Biochemist: The target is a PepSY domain-containing protein from Pseudomonadota: MKMKYTVITAAAAALIATAGLSAPALATGKMTCDAGPQASWKARAELEAALVTLGWTVKKSKVDGGCYEVYGTTPEGEQVEAYFHPVTLEKLLVSRRGKVLFRKQ

The starting binder is a nanobody: EVQLVESGGGLVQPGGSLRLSCAASGFTLSPYMVSWVRQAPGKGLEWIGRINSDGTIRYNPSLKSLVTISRDNSKNTLYLQMNSLRAEDTATYYCARIRPETFLSLYWGQGTTVTVSS

Computed backbone of the complex, before any changes:
Amino acid sequence: MKMKYTVITAAAAALIATAGLSAPALATGKMTCDAGPQASWKARAELEAALVTLGWTVKKSKVDGGCYEVYGTTPEGEQVEAYFHPVTLEKLLVSRRGKVLFRKQ
Amino acid sequence: EVQLVESGGGLVQPGGSLRLSCAASGFTLSPYMVSWVRQAPGKGLEWIGRINSDGTIRYNPSLKSLVTISRDNSKNTLYLQMNSLRAEDTATYYCARIRPETFLSLYWGQGTTVTVSS
Repeated sequence: MKMKYTVITAAAAALIATAGLSAPALATGKMTCDAGPQASWKARAELEAALVTLGWTVKKSKVDGGCYEVYGTTPEGEQVEAYFHPVTLEKLLVSRRGKVLFRKQ
Repeated sequence: EVQLVESGGGLVQPGGSLRLSCAASGFTLSPYMVSWVRQAPGKGLEWIGRINSDGTIRYNPSLKSLVTISRDNSKNTLYLQMNSLRAEDTATYYCARIRPETFLSLYWGQGTTVTVSS
């Protein structure tokens, strides 16, 4: 999967917004998810195990805004708040002190 | 069937050394990122280190002086050498494979238990 997220400005990005959890609250480093019923979610412990396997330190995790939110340290040493989709466990948003470091397109 | 089987755990005295093995079956170990992770009783998971698909090795900075990861491709086996063991190293030790592109292919072994006690 070599499709780089399109960082280029404005107009083209608007045309691609079909998937569109055009996620609210993007400017604040927070995230909400519309992930459906919790019965379909993967276990939060499974997310934590996957992150630790990748080299994260997990301080805590919770459900926030319908997403899994993780407080911890990335493999690169950054202390972050990160948001994951609870059904797919996809990384959606990573921020540090409110500054966005990663956003899935 | 993809399997990871850890072995080599047991009771060891403080100051001792131990080598754990992670035997892979159902896949060839070398092109995958595989990590060692541990969990002490009543504690969370702690990453020890990993071998990347290109063969480079990374360690948890707080553990890197105490552990060494190595791989024997002819035996499809990953090793964790641990030295100068202390009571706080008592834990269940796991090897785990994950695909870098998704979290959906996480495979864990059953673990091997190390107890450091006099």

How does it sit?

Structural biologist: Every structure and binding effect here is computed, not measured. With each chain numbered sequentially, the nanobody lies against the target helix spanning E46 to L54. Binder S35 and R50 hydrogen-bond to the backbone of target T53 and L54, respectively, and binder M33 touches L54. In CDR3, A96, I98 and L106 surround target T53, while F103 meets a hydrophobic target patch of L47, A50, L51, L54, F84 and L89. Framework residues V37, L45 and W47 cover target V52, and W108 rests on target A49.

Biochemist: What do I98R and F103Y do to the binder's affinity?

Structural biologist: They lower predicted affinity sharply. Both original side chains lie against largely nonpolar surface, and the variant has no reliable placement. Burying a charge and a hydroxyl may be costly. The start remains our reference, the best design so far, on which each trial builds.

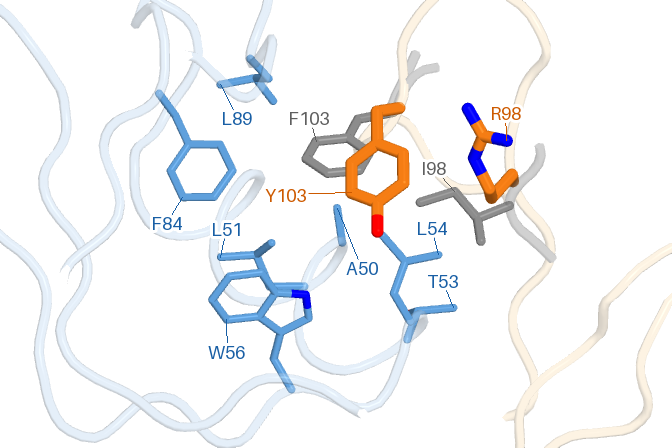
I98R and F103Y overlaid on the reference pose, with old side chains gray, new ones orange and target residues, including T53, L54 and F84, blue. These views use one predicted model apiece and draw its polar contacts as dashes; only those that persist from model to model count as bonds in the text.

Biochemist: Are S35K and F103I harmful or helpful to the complex?

Structural biologist: Very harmful, by prediction, and no convincing pose emerges. Lysine may be too long for serine's place against target T53, but the two replacements cannot be separated.

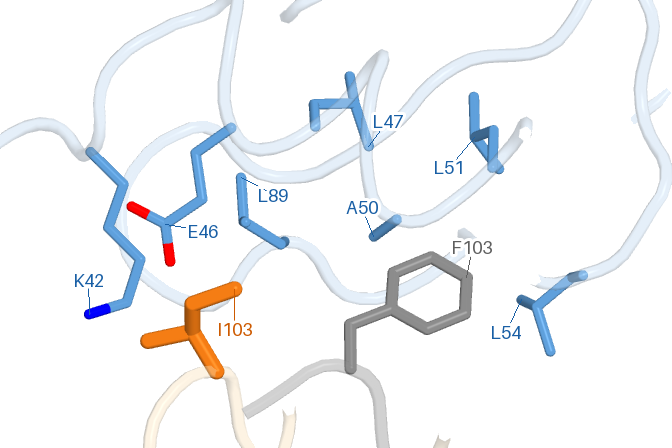
F103I overlaid on the reference pose near target L47, A50 and L89.

Biochemist: Describe the change in predicted affinity from S35D and F103V.

Structural biologist: It falls steeply, leaving the pose uncertain. Aspartate lacks serine's hydroxyl for bonding to the target backbone, and valine may reach too little of the hydrophobic patch.

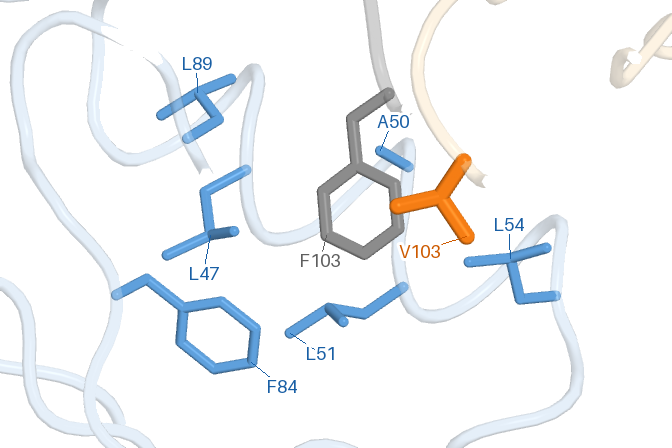
F103V overlaid on the reference pose near target L51, F84 and L89.

Biochemist: What do R50W and I98E do to affinity?

Structural biologist: They greatly lower it in the model, with no dependable pose. Plausibly, the hydrogen bond to target L54 is lost, and glutamate suits isoleucine's nonpolar surroundings poorly.

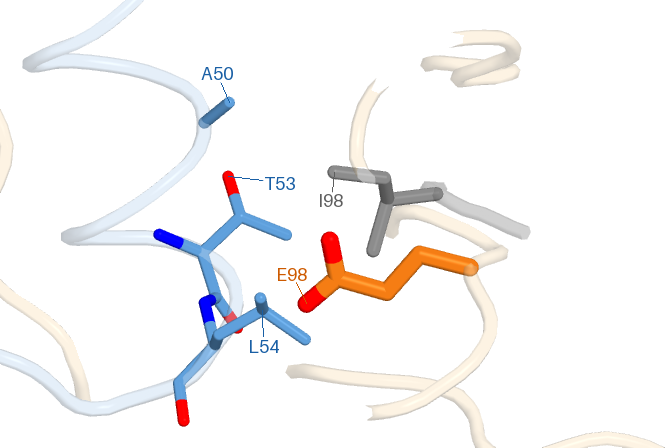
I98E with target A50, T53 and L54.

Biochemist: Are R50V and I98Y harmful or helpful?

Structural biologist: Predicted to be very harmful. Placement is again unresolved, so I can only infer that valine forfeits arginine's hydrogen bond or tyrosine crowds the target helix.

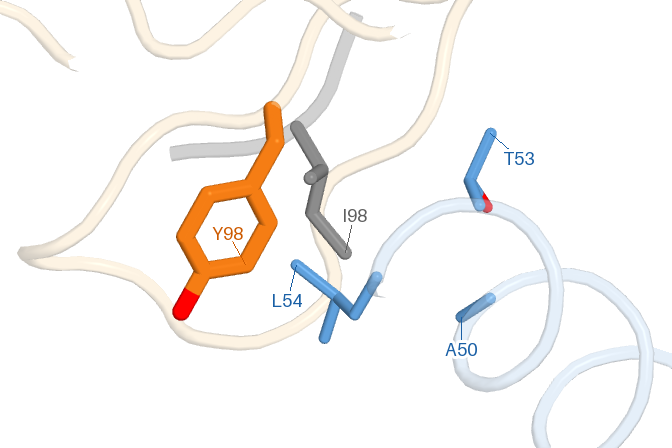
I98Y with target A50, T53 and L54.

Biochemist: Describe the change from P31D and V34A.

Structural biologist: Predicted affinity rises, making this the reference. Neither CDR1 position steadily touches the target, before or after. Elsewhere, binder R58 gains a salt bridge to target E76, while binder L45 leaves target A49. The benefit seems indirect, and neither replacement can take sole credit.

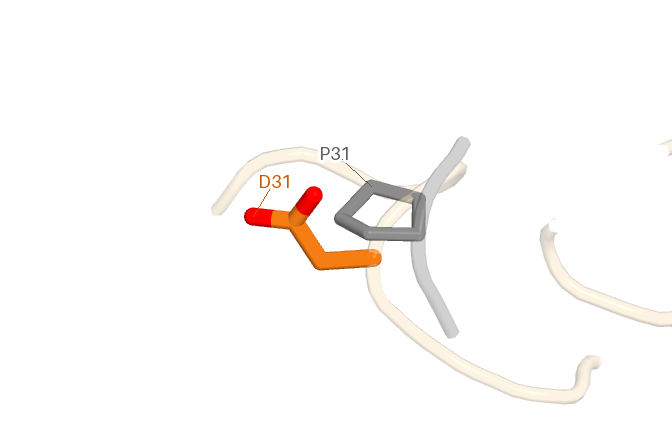
P31D, with the old binder overlaid on the new pose and no target residue close enough to draw.

Biochemist: What does F103L do to affinity?

Structural biologist: It raises predicted affinity greatly and is carried forward. Leucine keeps target A50, L54 and F84, gives up L47 and L51, and picks up L89. The pose shifts: binder P100 meets target L54, L104 meets target K42, and L45 regains target A49, although the salt bridge goes. A smaller hydrophobic side chain may let the whole loop settle better.

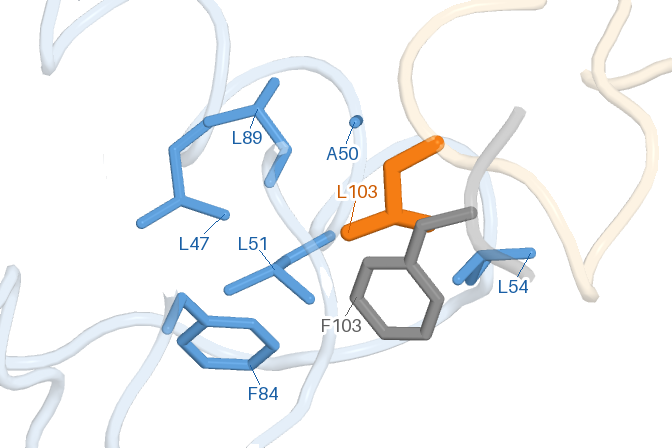
F103L with target L47, A50, L51, L54, F84 and L89.

Biochemist: Do A96T and Y107F harm or help the complex?

Structural biologist: They harm it, in the prediction. Threonine touches target T53 as alanine does, but binder W108 loses the hydrogen bond it makes to T53 in the reference. Position 107 has no steady contact either way. Crowding at 96 is plausible, though not isolated.

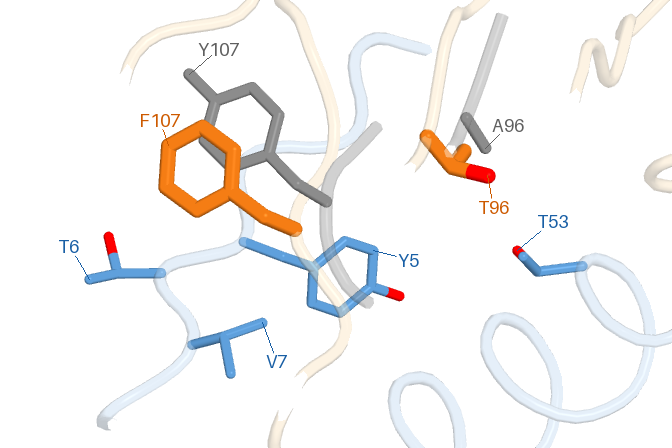
A96T and Y107F with target Y5, T6, V7 and T53.

Biochemist: Describe the change from A34G.

Structural biologist: Predicted affinity holds steady. Neither residue makes a lasting target contact, and the reference keeps alanine.

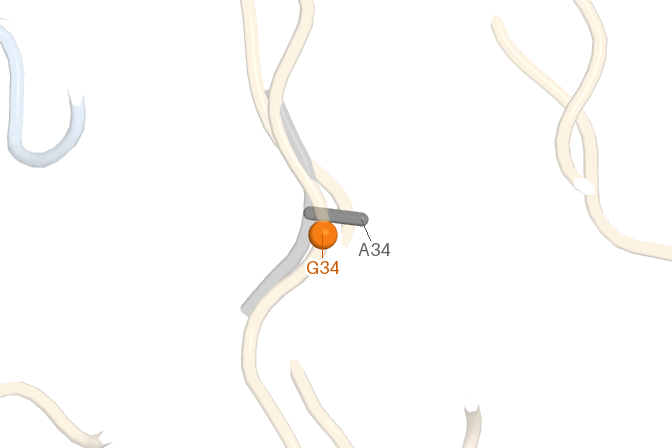
A34G, with no target residue close enough to draw.

Biochemist: What do R50I and L103I do to affinity?

Structural biologist: They lower computed affinity sharply. Binder position 50 trades its hydrogen bond to target L54 for simple packing, while binder positions 33, 100 and 103 all lose touch with L54. The hold on the helix end appears to loosen.

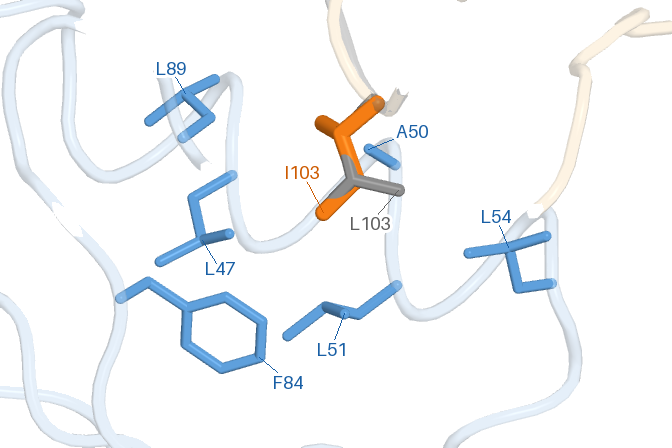
L103I with target A50, L54, F84 and L89.

Biochemist: Are I98R and L106H harmful or helpful?

Structural biologist: Very harmful, as modelled. Arginine retains target L54 but loses A50 and T53, and histidine leaves target A49, A50 and T53 for E46. Binder A96 and P100 also lose their helix contacts, and binder W108 touches target T53 without its hydrogen bond.

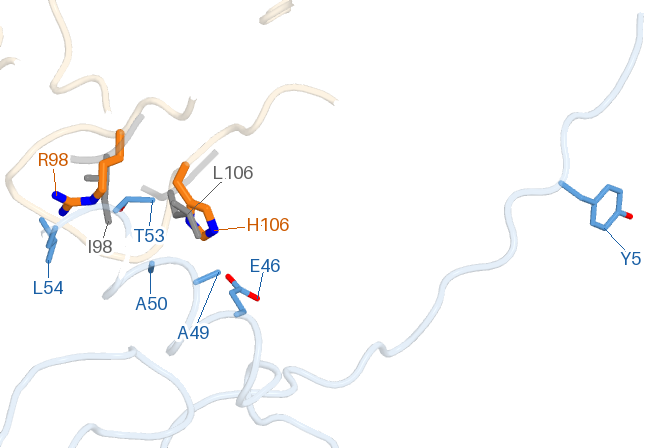
I98R and L106H with target E46, A50, T53 and L54.

Biochemist: Describe the change from L106H alone.

Structural biologist: Predicted affinity is about the same, so the reference keeps leucine. Histidine loses target A49 and T53 but retains A50 and hydrogen-bonds to E46, which may compensate. That points to I98R, alone or in combination, as the problem in the previous trial.

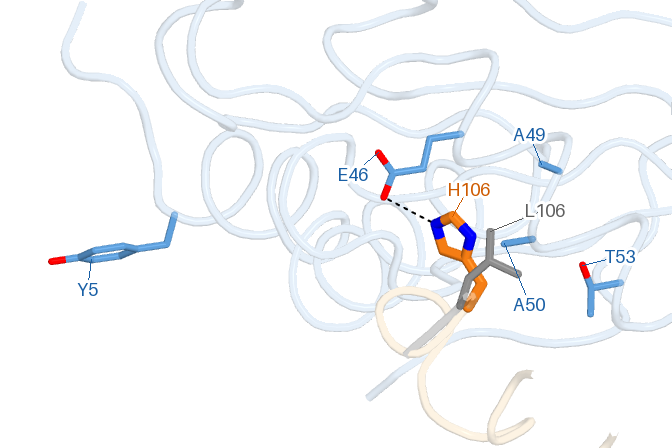
L106H with target E46, A49, A50 and T53.

Biochemist: What do S35G and L103W do to affinity?

Structural biologist: They cause a large predicted drop. Glycine loses serine's hydrogen bond and packing against target T53. Tryptophan, despite its size, keeps only target A50 and L89, and binder L104 loses target K42, T88 and L89. The bulky ring may displace its neighbour.

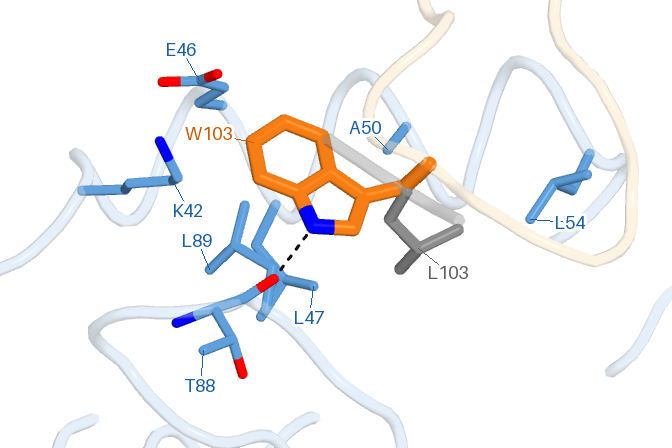
L103W with target K42, A50, T88 and L89.

Biochemist: Are M33L and N52D harmful or helpful?

Structural biologist: Helpful, by prediction, and both enter the reference. Where methionine rests on target L54, leucine only grazes T53 and L54. Binder position 52 has no steady contact before or after, and binder L103 loses target L54. These contacts do not explain the gain.

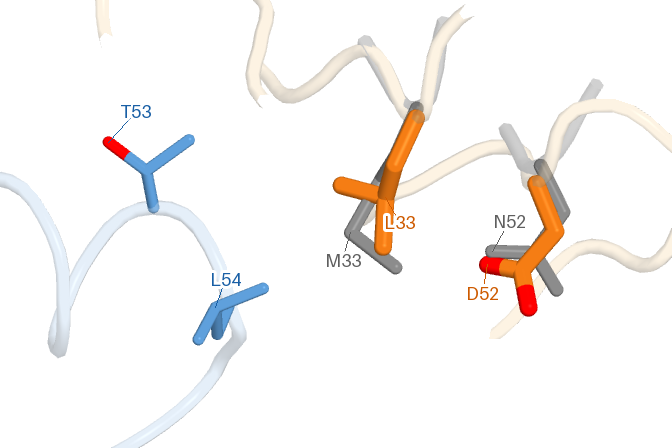
M33L and N52D with target T53 and L54.

Biochemist: Describe the change from L103Y and L106I.

Structural biologist: Predicted affinity falls steeply. Tyrosine adds target L47, L51 and L54, but isoleucine keeps only A50, losing A49 and T53. Binder A96, P100 and L104 also lose contacts. Filling the patch may come at the expense of the surrounding loop.

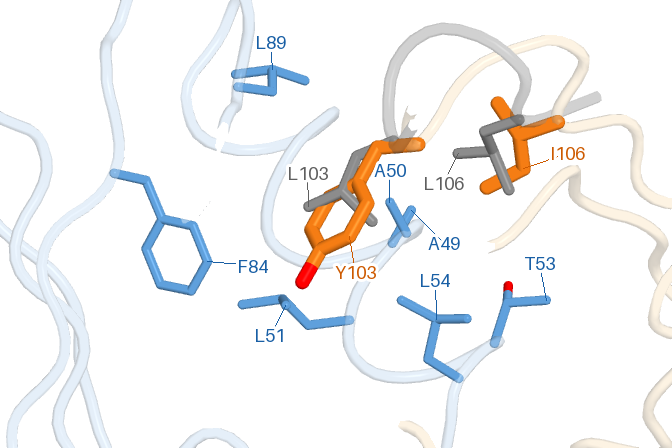
L103Y and L106I with target A49, A50, T53 and F84.

Biochemist: What do A96N and I98Q do to affinity?

Structural biologist: They lower modelled affinity greatly. Asparagine still touches target T53, and glutamine hydrogen-bonds to it, but isoleucine's packing on target A50 and T53 disappears. Nearby contacts rearrange, with binder P100 leaving target L54. The new bond apparently cannot repay the cost of burying polar groups.

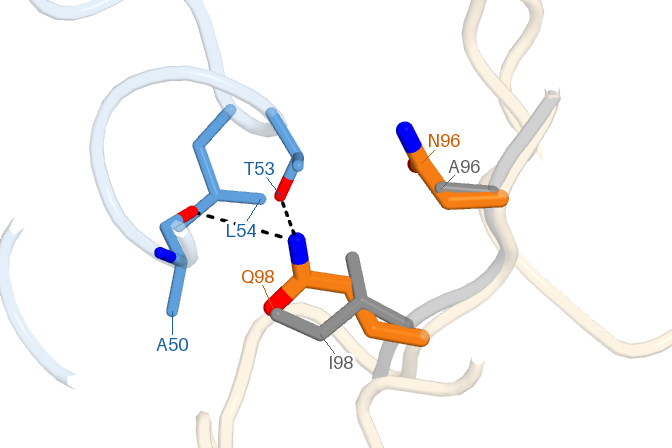
A96N and I98Q near target A50, T53 and L54, with the old binder overlaid on the new pose.

Biochemist: Do L33F and L103Y harm or help?

Structural biologist: They are predicted to harm. Phenylalanine, like leucine, only brushes target L54. Tyrosine again spreads across the hydrophobic patch, while binder P100 loses target L54 and binder L45 loses target A49. Both L103Y trials cost that P100 contact, suggesting the ring disturbs the loop.

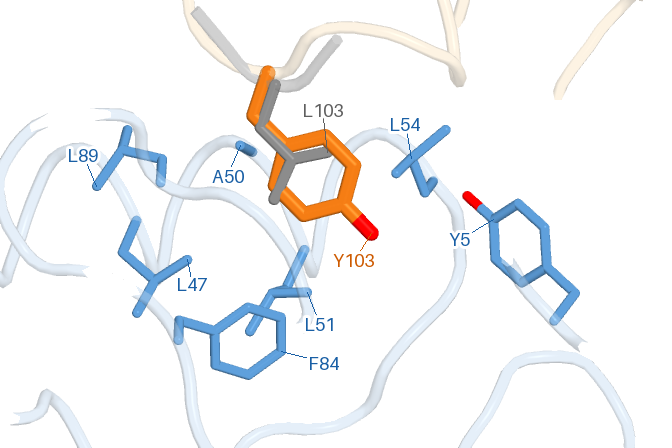
L103Y with target L47, L51, L54 and F84.

Biochemist: Describe the change from A96Y.

Structural biologist: Predicted affinity falls sharply. Alanine fits directly against target T53, and with tyrosine no trustworthy pose remains. There is probably no room for a ring.

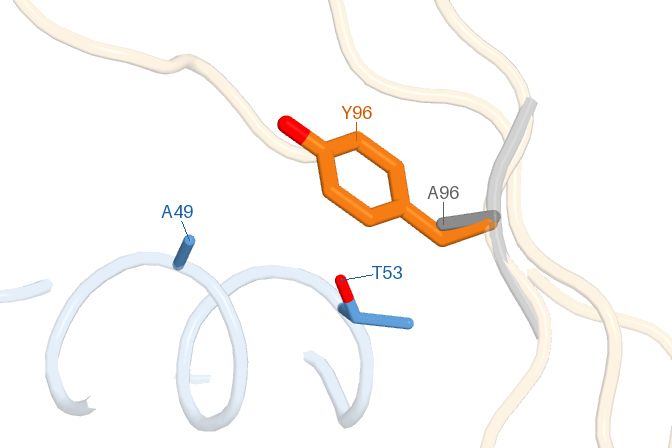
A96Y overlaid on the reference pose near target A49 and T53.

Biochemist: Which design is best overall?

Structural biologist: The one carrying P31D, M33L, V34A, N52D and F103L, which has a confidently modelled interface and is predicted to bind far better than the start: EVQLVESGGGLVQPGGSLRLSCAASGFTLSDYLASWVRQAPGKGLEWIGRIDSDGTIRYNPSLKSLVTISRDNSKNTLYLQMNSLRAEDTATYYCARIRPETLLSLYWGQGTTVTVSS

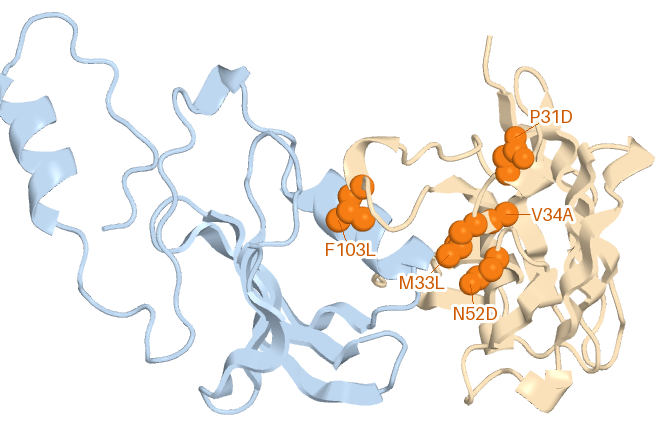
The final complex, with the target pale blue, the binder pale orange and side chains differing from the start as orange spheres.

Biochemist: What does this target want from a binder?

Structural biologist: The predictions favor close, mostly nonpolar packing around the end of its helix. On the binder, that means a small A96 and a hydrophobic I98 against target T53, with S35 and R50 hydrogen-bonding to the target backbone. Leucine is preferred to phenylalanine at 103, with P100 and L104 also engaging the target. The hydrophobic framework covers target A49 and V52, and binder R58 pairs with target E76 in the final model. Binder position 106 accepts leucine or histidine, and 34 alanine or glycine.

The predictions disfavor bulk at 96. With less certainty, because those replacements come in pairs, they also disfavor charged or polar residues at 98, replacing S35 or R50, and tyrosine, tryptophan, isoleucine or valine at 103. The fit of the whole loop seems to matter more than how much surface one side chain touches.